Side-chain replacements in a minibinder against a bacterial GntR family regulator

The target is a bacterial transcriptional regulator of the GntR family.

Target sequence: MLIIVDPHSGVPVYRQLMDQIKFHITTGLLKPGDELPSTRTLSSELGVNPMTISKAYSFLEREDVVERRPGRPLVVKSLPGETIKDKKMDQLKESLSSTVTMVKQLGIEYEEALKTFRELLEDKSDATAHYKEDDK

Starting design, a 77-residue minibinder: DKELKKLKRKLKRAFEEVAKSGTKREARYAKELYKYIQEAESKELIEKYIGFIKYLGGYGAFSSKFAKKLIKIFKEQ

Modelled complex:
Amino acid sequence: MLIIVDPHSGVPVYRQLMDQIKFHITTGLLKPGDELPSTRTLSSELGVNPMTISKAYSFLEREDVVERRPGRPLVVKSLPGETIKDKKMDQLKESLSSTVTMVKQLGIEYEEALKTFRELLEDKSDATAHYKEDDK
Amino acid sequence: DKELKKLKRKLKRAFEEVAKSGTKREARYAKELYKYIQEAESKELIEKYIGFIKYLGGYGAFSSKFAKKLIKIFKEQ
């Protein structure tokens, strides 16, 4: 499973783990029915204490994004469409947080920022709107 | 398939560049991530991995320059 841990980031490792797993679930890298690795396997792959991984897995179960099954690995749940939308919106907000800060620091006017964002969304280029603005 | 192989070759060069000229941390992360890129069976999966690299860049794991380079390579293919 693709996980990149930075113990020097100032974010607790278990938080990094659970946030990245949720990112994979909402982006479709982890699909409903997919199994998470065992805590031992992931601990070996990442060089992270198994208890830290167990903690992250417990938070994911509490958030109802994975299901615990007796004697079996955790499995990614099939979530209702509304719950999936909420997770996607949370990720969007998190991604935009640093951008919003930059807008305020640069003194960009509210309407100009909104217009710019709308134009980027309307850009027909796949996943590349972030580094290109079209001028008509 | 042919376009996928061409894309992987261009991405390989970008990952090798980071492994040589990036920080030790960036080089380690790039080596791990490249294994997933190499095994990917579709452009759609590669796009998701590049999206994850961009996501990690927001947390300081990679430079924004690296993520932008990967996105540019992907779009050009």

All structures and binding effects described here are computational predictions, not measurements.

The first trial makes the replacement p.Gly60Ser in a binder loop, where the glycine has no lasting contact with the target. Binding is predicted to be about the same as for the starting design, which remains the baseline. The binder shifts on the target, but the serine also finds no partner. A small polar side chain appears to be tolerated here.

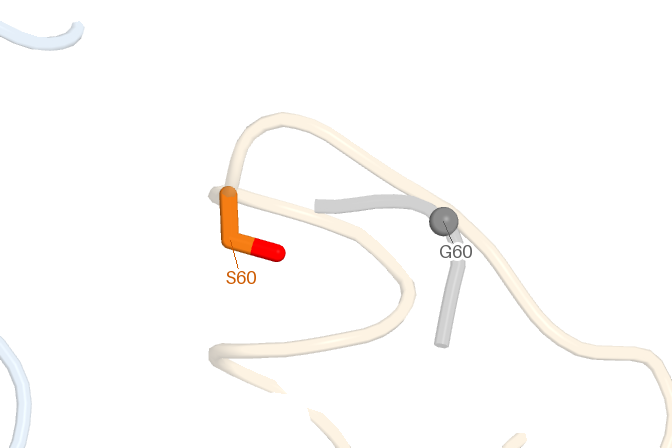
Close-up of p.Gly60Ser, with the old binder overlaid on the new pose and no target residue near enough to draw; in close-ups the old side chain is gray, the new one orange and target residues blue. Only one of the repeated predictions is pictured each time, with dashes for its possible hydrogen bonds; some don't hold up in repeat predictions, and the text doesn't count them.

Trial 2 introduces p.Phe52Trp in the binder's third helix, where the phenylalanine rests against target Leu2, Gln20, Phe23 and His24. In a word, the predicted result is worse. The variant cannot be placed reliably on the target, so its contacts are unknown. Tryptophan is still aromatic, but its larger ring system may not fit among these closely surrounding residues.

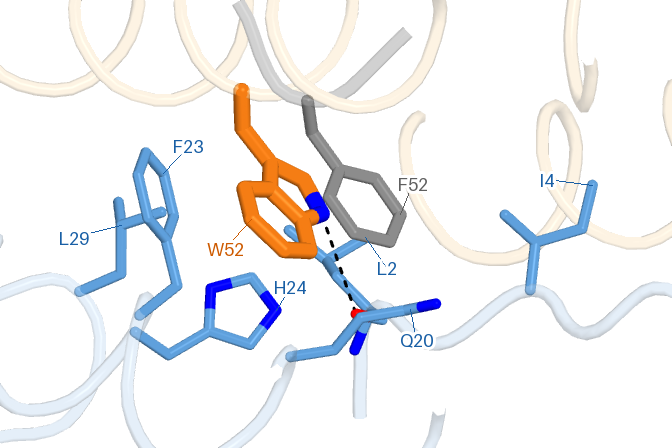
p.Phe52Trp with target Leu2, Ile4, Gln20, Phe23, His24 and Leu29.

Trial 3 tests p.Leu56Val, one turn further along that helix, where the leucine lies against target Ile4. With this replacement, the target is expected to be held about equally tightly, and the baseline stands. Valine keeps the Ile4 contact and also meets target Gln20, while binder Phe52 now reaches Ile4. This local repacking may make up for the shorter side chain.

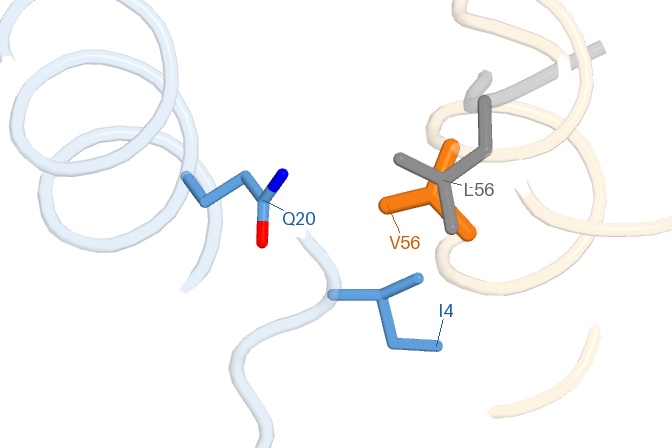
p.Leu56Val with target Ile4 and Gln20.

Trial 4 combines p.Leu45Glu and p.Tyr59Gln, both in the third helix. Binder Leu45 only grazes target Leu29, and Tyr59 has no consistent partner. The variant is predicted to bind about as strongly as the baseline and is not retained. Glu45 still grazes Leu29 and Gln59 stays free, although the binder moves and its Lys75 meets target Ser125. Both positions seem peripheral enough to accept polar side chains, at least together.

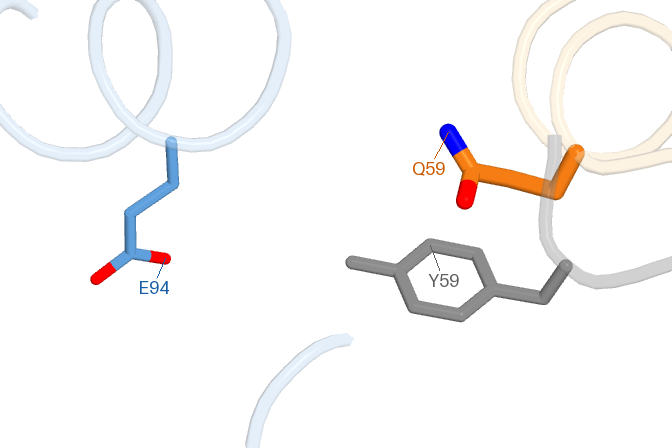
p.Tyr59Gln with target Glu94.

Trial 5 makes p.Tyr55Gly, replacing a third-helix tyrosine that lies against target Phe23. The calculation predicts weaker binding, and no dependable arrangement of the complex emerges. Glycine offers no side chain to cover the target's aromatic ring and also tends to destabilize helices. Either effect could account for the loss.

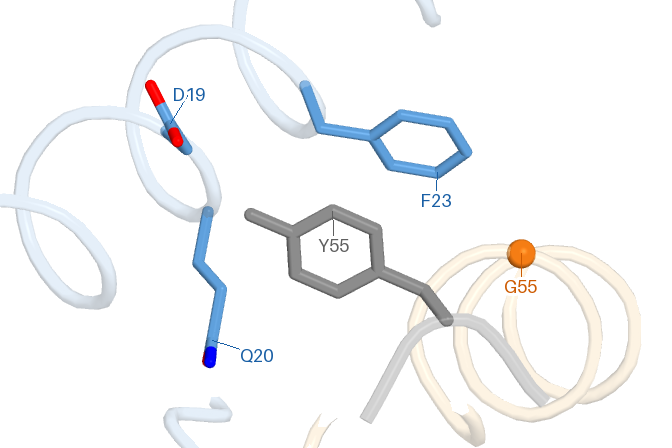
p.Tyr55Gly with target Asp19, Gln20 and Phe23.

Trial 6 introduces p.Tyr36Leu in the binder's second helix. The tyrosine contacts target Met1 and Leu2 and forms a hydrogen bond to the Met1 backbone. The predicted effect is best described as neutral, so the tyrosine stays. Leucine keeps the Leu2 contact but loses Met1 altogether. This suggests that covering Leu2 with a nonpolar group matters more than bonding to the probably mobile end of the target chain.

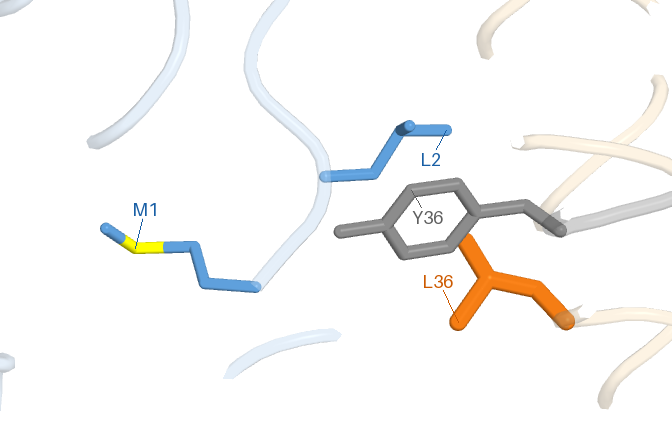
p.Tyr36Leu with target Met1 and Leu2.

Trial 7 tests p.Glu32Leu, where the second-helix glutamate leans on target Ile4. Were it adopted, the modelled hold on the target would be much the same, and the baseline is kept. The binder settles differently, with the leucine against target Leu2 instead of Ile4. One nonpolar contact seems to be traded for another, and the negative charge appears dispensable.

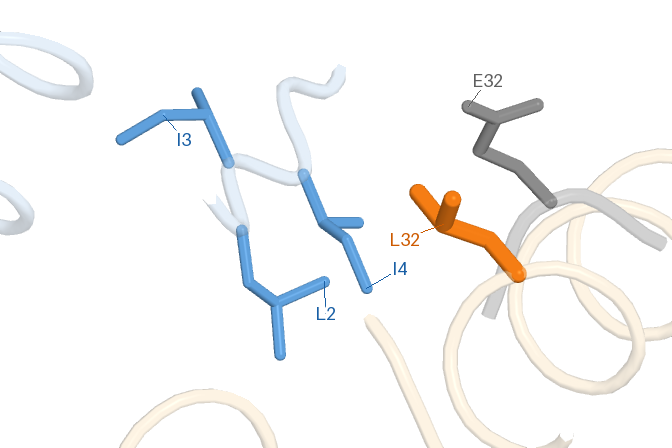
p.Glu32Leu with target Leu2, Ile3 and Ile4.

Trial 8 makes p.Leu33Asp at the adjacent position, where the leucine nestles against target Leu2 and Ile4. This variant is predicted to bind far more weakly than the baseline. It yields no trustworthy model of the complex. The likely cause is a short, charged side chain placed against hydrocarbon, where it would give up its surrounding water without finding a polar partner.

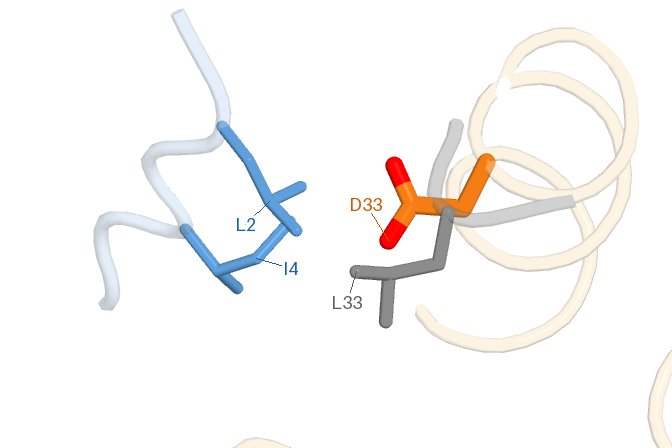
p.Leu33Asp overlaid on the earlier design's pose, with target Leu2 and Ile4.

Trial 9 introduces p.Gly58Asn late in the third helix, at a glycine with no sustained target contact. The computation predicts stronger binding, and this variant becomes the baseline. The binder's placement changes, but the asparagine does not engage the target either, so its contacts do not explain the gain. An indirect effect on the shape or rigidity of the helix end is possible.

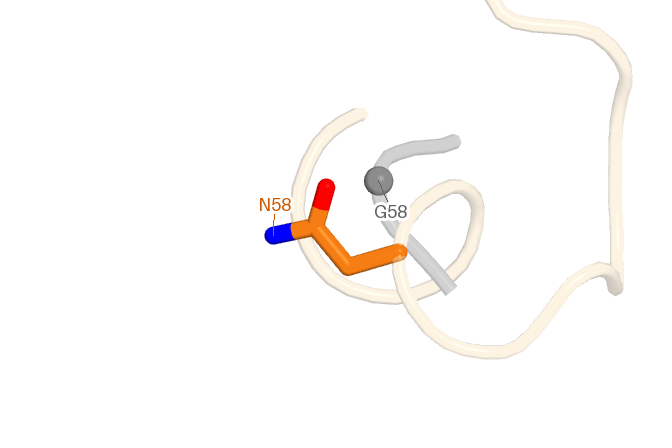
p.Gly58Asn, with no target residue close enough to be drawn.

Trial 10 tests p.Phe52Leu on the Asn58 baseline, again replacing the ring that sits among target Leu2, Gln20, Phe23 and His24. The prediction can be summed up as much worse. The variant has no reliable docked position. Leucine is nonpolar but smaller and not flat, and may leave the space poorly filled. Together with the tryptophan result, this suggests that the site selects for the size and shape of phenylalanine.

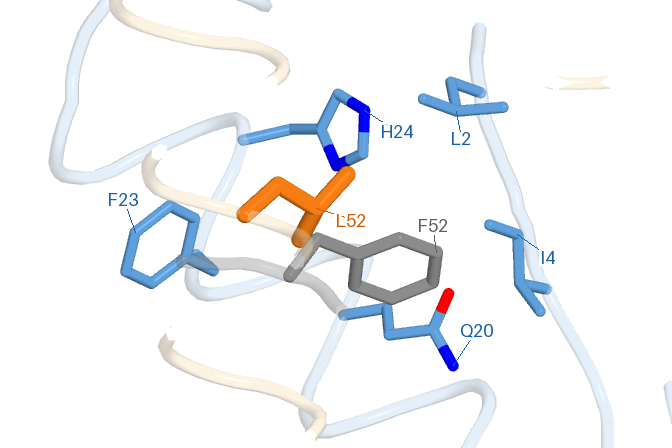
p.Phe52Leu with target Leu2, Ile4, Gln20, Phe23 and His24.

Trial 11 makes p.Arg25Phe in the second helix, where the arginine forms a salt bridge with target Asp6. With this replacement, the target is expected to be held more weakly. The phenylalanine lies against target Ile4 and Asp6, the binder shifts, and binder Glu32 loses touch with Ile4. The added nonpolar contact apparently does not make up for the lost charge pair.

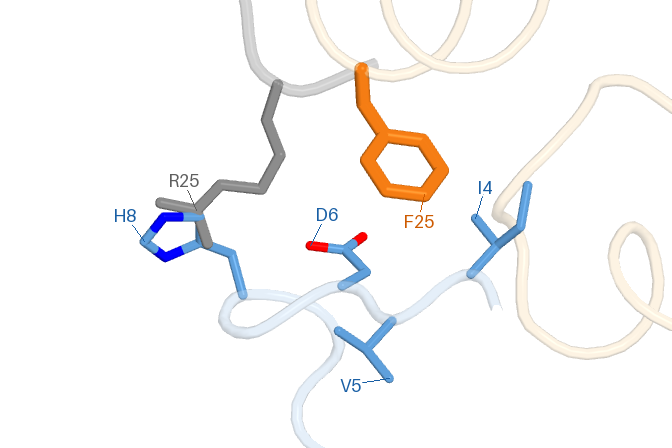
p.Arg25Phe with target Ile4, Val5, Asp6 and His8.

Trial 12 replaces the same salt-bridging arginine through p.Arg25Leu. This variant is predicted to bind more weakly than the baseline. Leucine touches target Asp6 but cannot pair with its charge, and the binder again moves and loses the contact between its Glu32 and target Ile4. Binder Lys48 gains a hydrogen bond to the target Thr27 backbone and binder Phe62 reaches Ile4, without restoring the result. Both replacements at position 25 point to the value of the salt bridge.

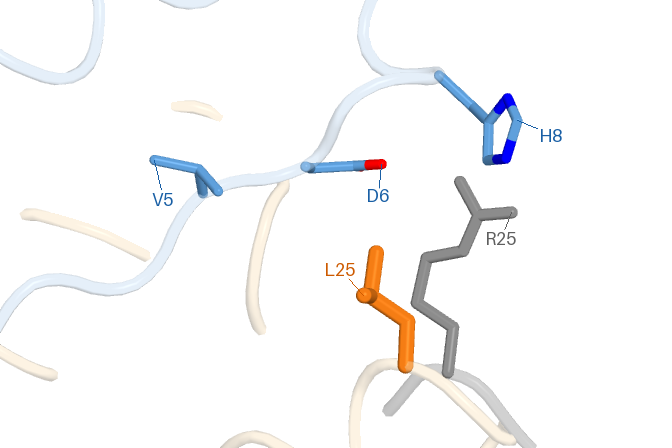
p.Arg25Leu with target Val5, Asp6 and His8.

Trial 13 introduces p.Gly51Leu within the third helix, where the glycine only brushes target Phe23. The calculation predicts stronger binding, and Leu51 joins Asn58 in the baseline. The leucine also makes only marginal contact with Phe23, so new packing is not an evident explanation. Leucine favors a helix much more than glycine does, and may steady the segment carrying binder Phe52 and Tyr55.

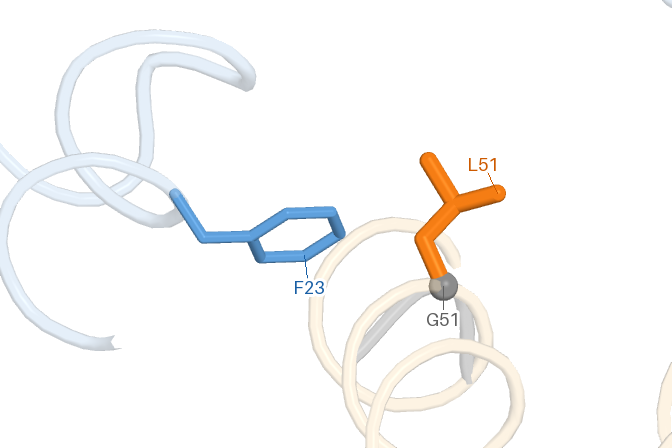
p.Gly51Leu with target Phe23, the old binder overlaid on the new pose.

Trial 14 tests p.Phe62Tyr in the loop after the third helix, where the phenylalanine has no persistent target contact. The predicted outcome is, in short, far worse. Tyrosine makes no lasting contact either, but the binder is repositioned: its Glu32 leaves target Ile4, and its Lys48 moves from target Gly28 to Thr27, bonding to that residue's backbone. The added hydroxyl may disturb the loop or the binder's own packing, although the contacts do not establish a cause.

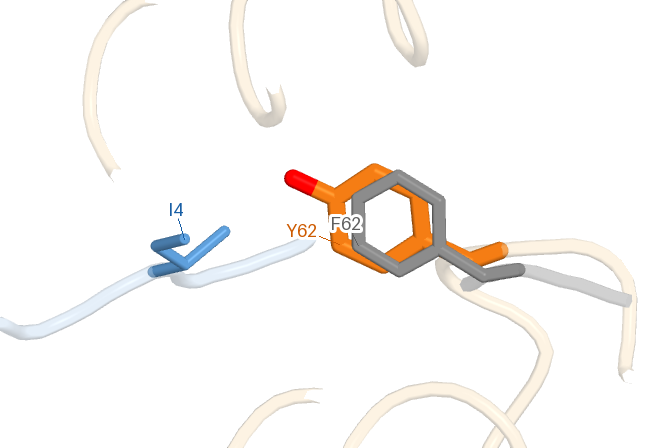
p.Phe62Tyr with target Ile4.

Trial 15 pairs p.Gly57Ala in the third helix with p.Phe62Tyr. Neither original residue holds a regular contact with the target. With both in place, a looser hold than the baseline's is expected. Ala57 stays clear of the target and Tyr62 just brushes target Ile4. As the binder shifts, its Phe52 gains contact with Ile4 while its Glu32 and Leu33 lose it. The decline is smaller than with Tyr62 alone, so alanine may partly offset the tyrosine's effect.

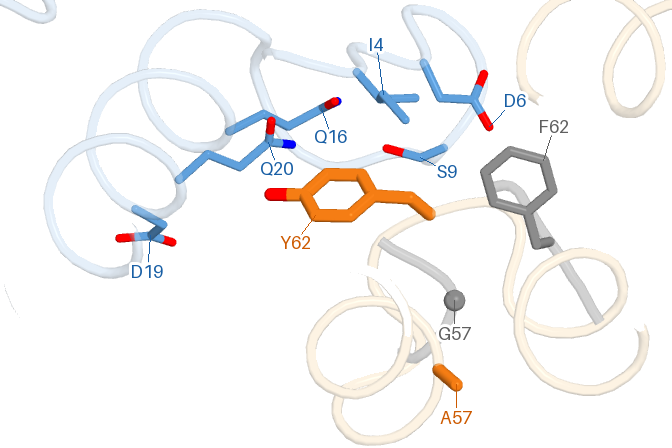
p.Gly57Ala and p.Phe62Tyr with target Ile4, Asp6, Ser9, Gln16, Asp19 and Gln20, the old binder overlaid on the new pose.

Trial 16 makes p.Tyr29Gln, where the second-helix tyrosine rests on target Ile4. This variant is predicted to bind about as strongly as the baseline and is not carried forward. Glutamine keeps the Ile4 contact despite a change in the binder's placement. Its methylene groups may supply enough nonpolar surface to make the ring unnecessary.

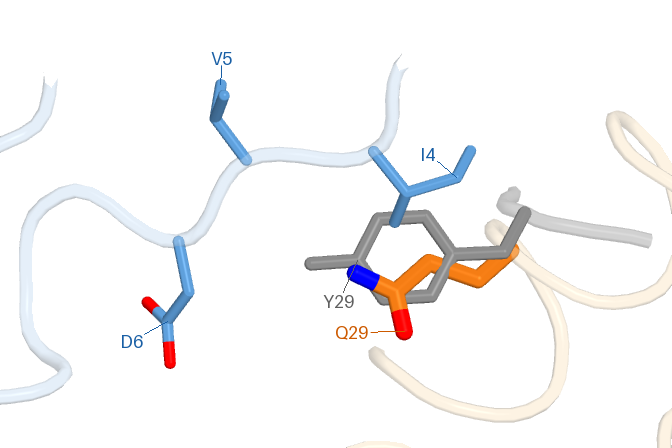
p.Tyr29Gln with target Ile4, Val5 and Asp6.

Trial 17 combines p.Tyr29Gln with p.Gly60Glu, replacing the tyrosine on target Ile4 and the loop glycine that has no target partner. Much weaker binding is predicted. Gln29 still meets Ile4 and Glu60 remains unengaged, but the binder shifts. Its Glu32, Lys48 and Tyr55 lose contact with target Ile4, Gly28 and Gln20, respectively, while its Leu56 gains Gln20. Because Gln29 alone is neutral, the result implicates Glu60, at least in this pairing. The loop accepts serine in the starting design, so the size or charge of glutamate is a likelier cause than the loss of glycine itself.

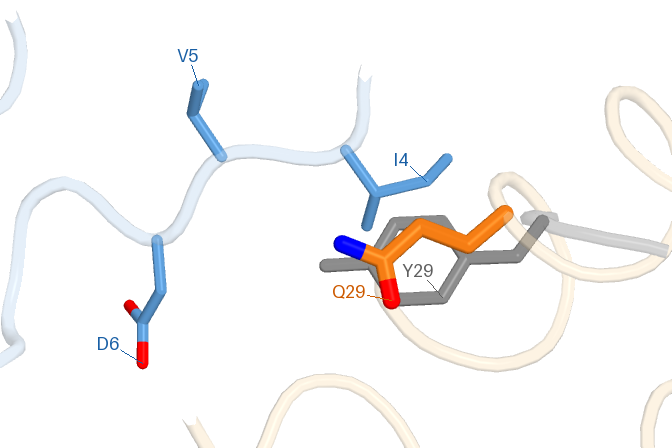
p.Tyr29Gln with target Ile4, Val5 and Asp6.

Trial 18 introduces p.Ala19Ile and p.Glu32Lys. Binder Ala19, in the first helix, has no stable contact with the target, while Glu32 leans on target Ile4. In a word, the prediction is better, and both replacements enter the baseline. Ile19 remains out of contact. Lys32 keeps the Ile4 contact and adds a hydrogen bond to the target Ile3 backbone, which suits a long nonpolar stem ending in a hydrogen-bond donor. That bond is a plausible contributor, but Ile19 could act within the binder, and neither replacement is tested alone.

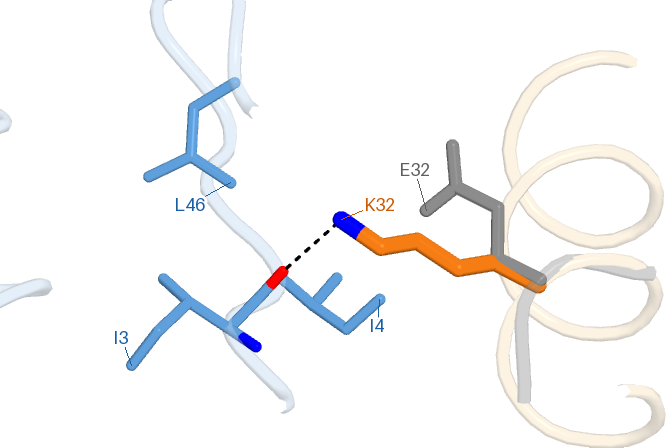
p.Glu32Lys with target Ile3, Ile4 and Leu46.

Trial 19 tests p.Tyr55Phe, where the tyrosine now lies against target Gln20 and Phe23. Should it be adopted, the target is expected to be held about equally tightly, so the baseline is unchanged. Phenylalanine keeps these contacts and also meets target Asp19. Binder Tyr29 reaches target Asp6 and binder Lys32 reaches target Leu2. Binder Lys48 bonds to the target Thr27 backbone, leaving target Gly28 and the like charge of target Lys31. Given the glycine result, the ring at position 55 appears to matter more than its hydroxyl.

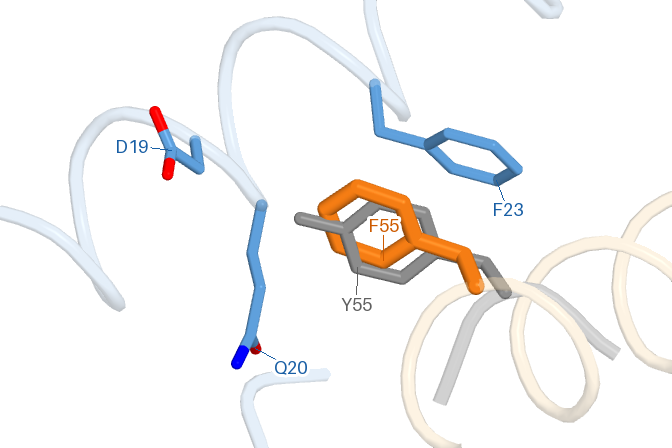
p.Tyr55Phe with target Asp19, Gln20 and Phe23.

The best design overall comes from trial 18 and carries p.Ala19Ile, p.Glu32Lys, p.Gly51Leu and p.Gly58Asn. It is predicted to bind far better than the starting design, and its interface is modelled with confidence.

Final sequence: DKELKKLKRKLKRAFEEVIKSGTKREARYAKKLYKYIQEAESKELIEKYILFIKYLGNYGAFSSKFAKKLIKIFKEQ

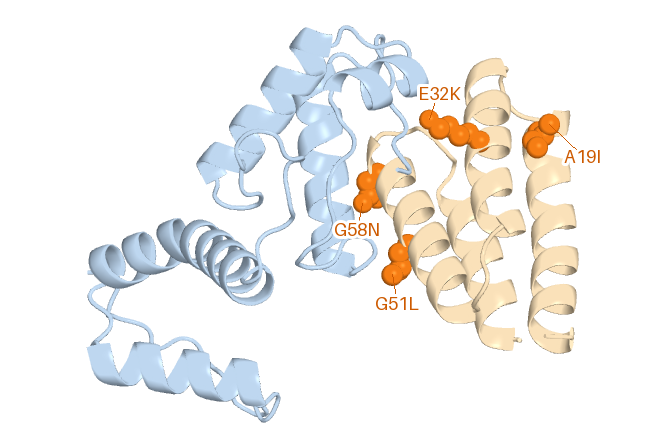
The whole final complex, with the target in pale blue, the binder in pale orange and side chains that differ from the start as orange spheres.

The predictions favor a binder that covers the target's N-terminal Leu2 and Ile4 and the helical patch formed by Gln20, Phe23 and His24. Binder position 52 spans these regions and prefers phenylalanine to both tryptophan and leucine. Position 33 favors a nonpolar side chain against Leu2 and Ile4, and position 55 an aromatic ring against Phe23. Binder Tyr49 on target Leu2 and Leu29, and binder Lys48 by target Gly28 and Leu29, extend the interface, although neither is varied here.

Around this core, the predictions favor arginine at binder position 25 to pair with target Asp6. Lysine at position 32, bonded to the target Ile3 backbone, is supported only together with Ile19. Other contacts are more permissive, with glutamine accepted at 29, leucine at 36 and valine at 56. In the third helix, leucine at 51 and asparagine at 58 are preferred to glycine, probably for indirect reasons.

The changes to avoid, according to these predictions, are aspartate at binder position 33, a larger or smaller side chain at 52, glycine at 55 and a nonpolar residue at 25. The loop after the third helix also calls for care despite its lack of steady target contact: tyrosine at 62 is disfavored, as is glutamate at 60 when combined with Gln29.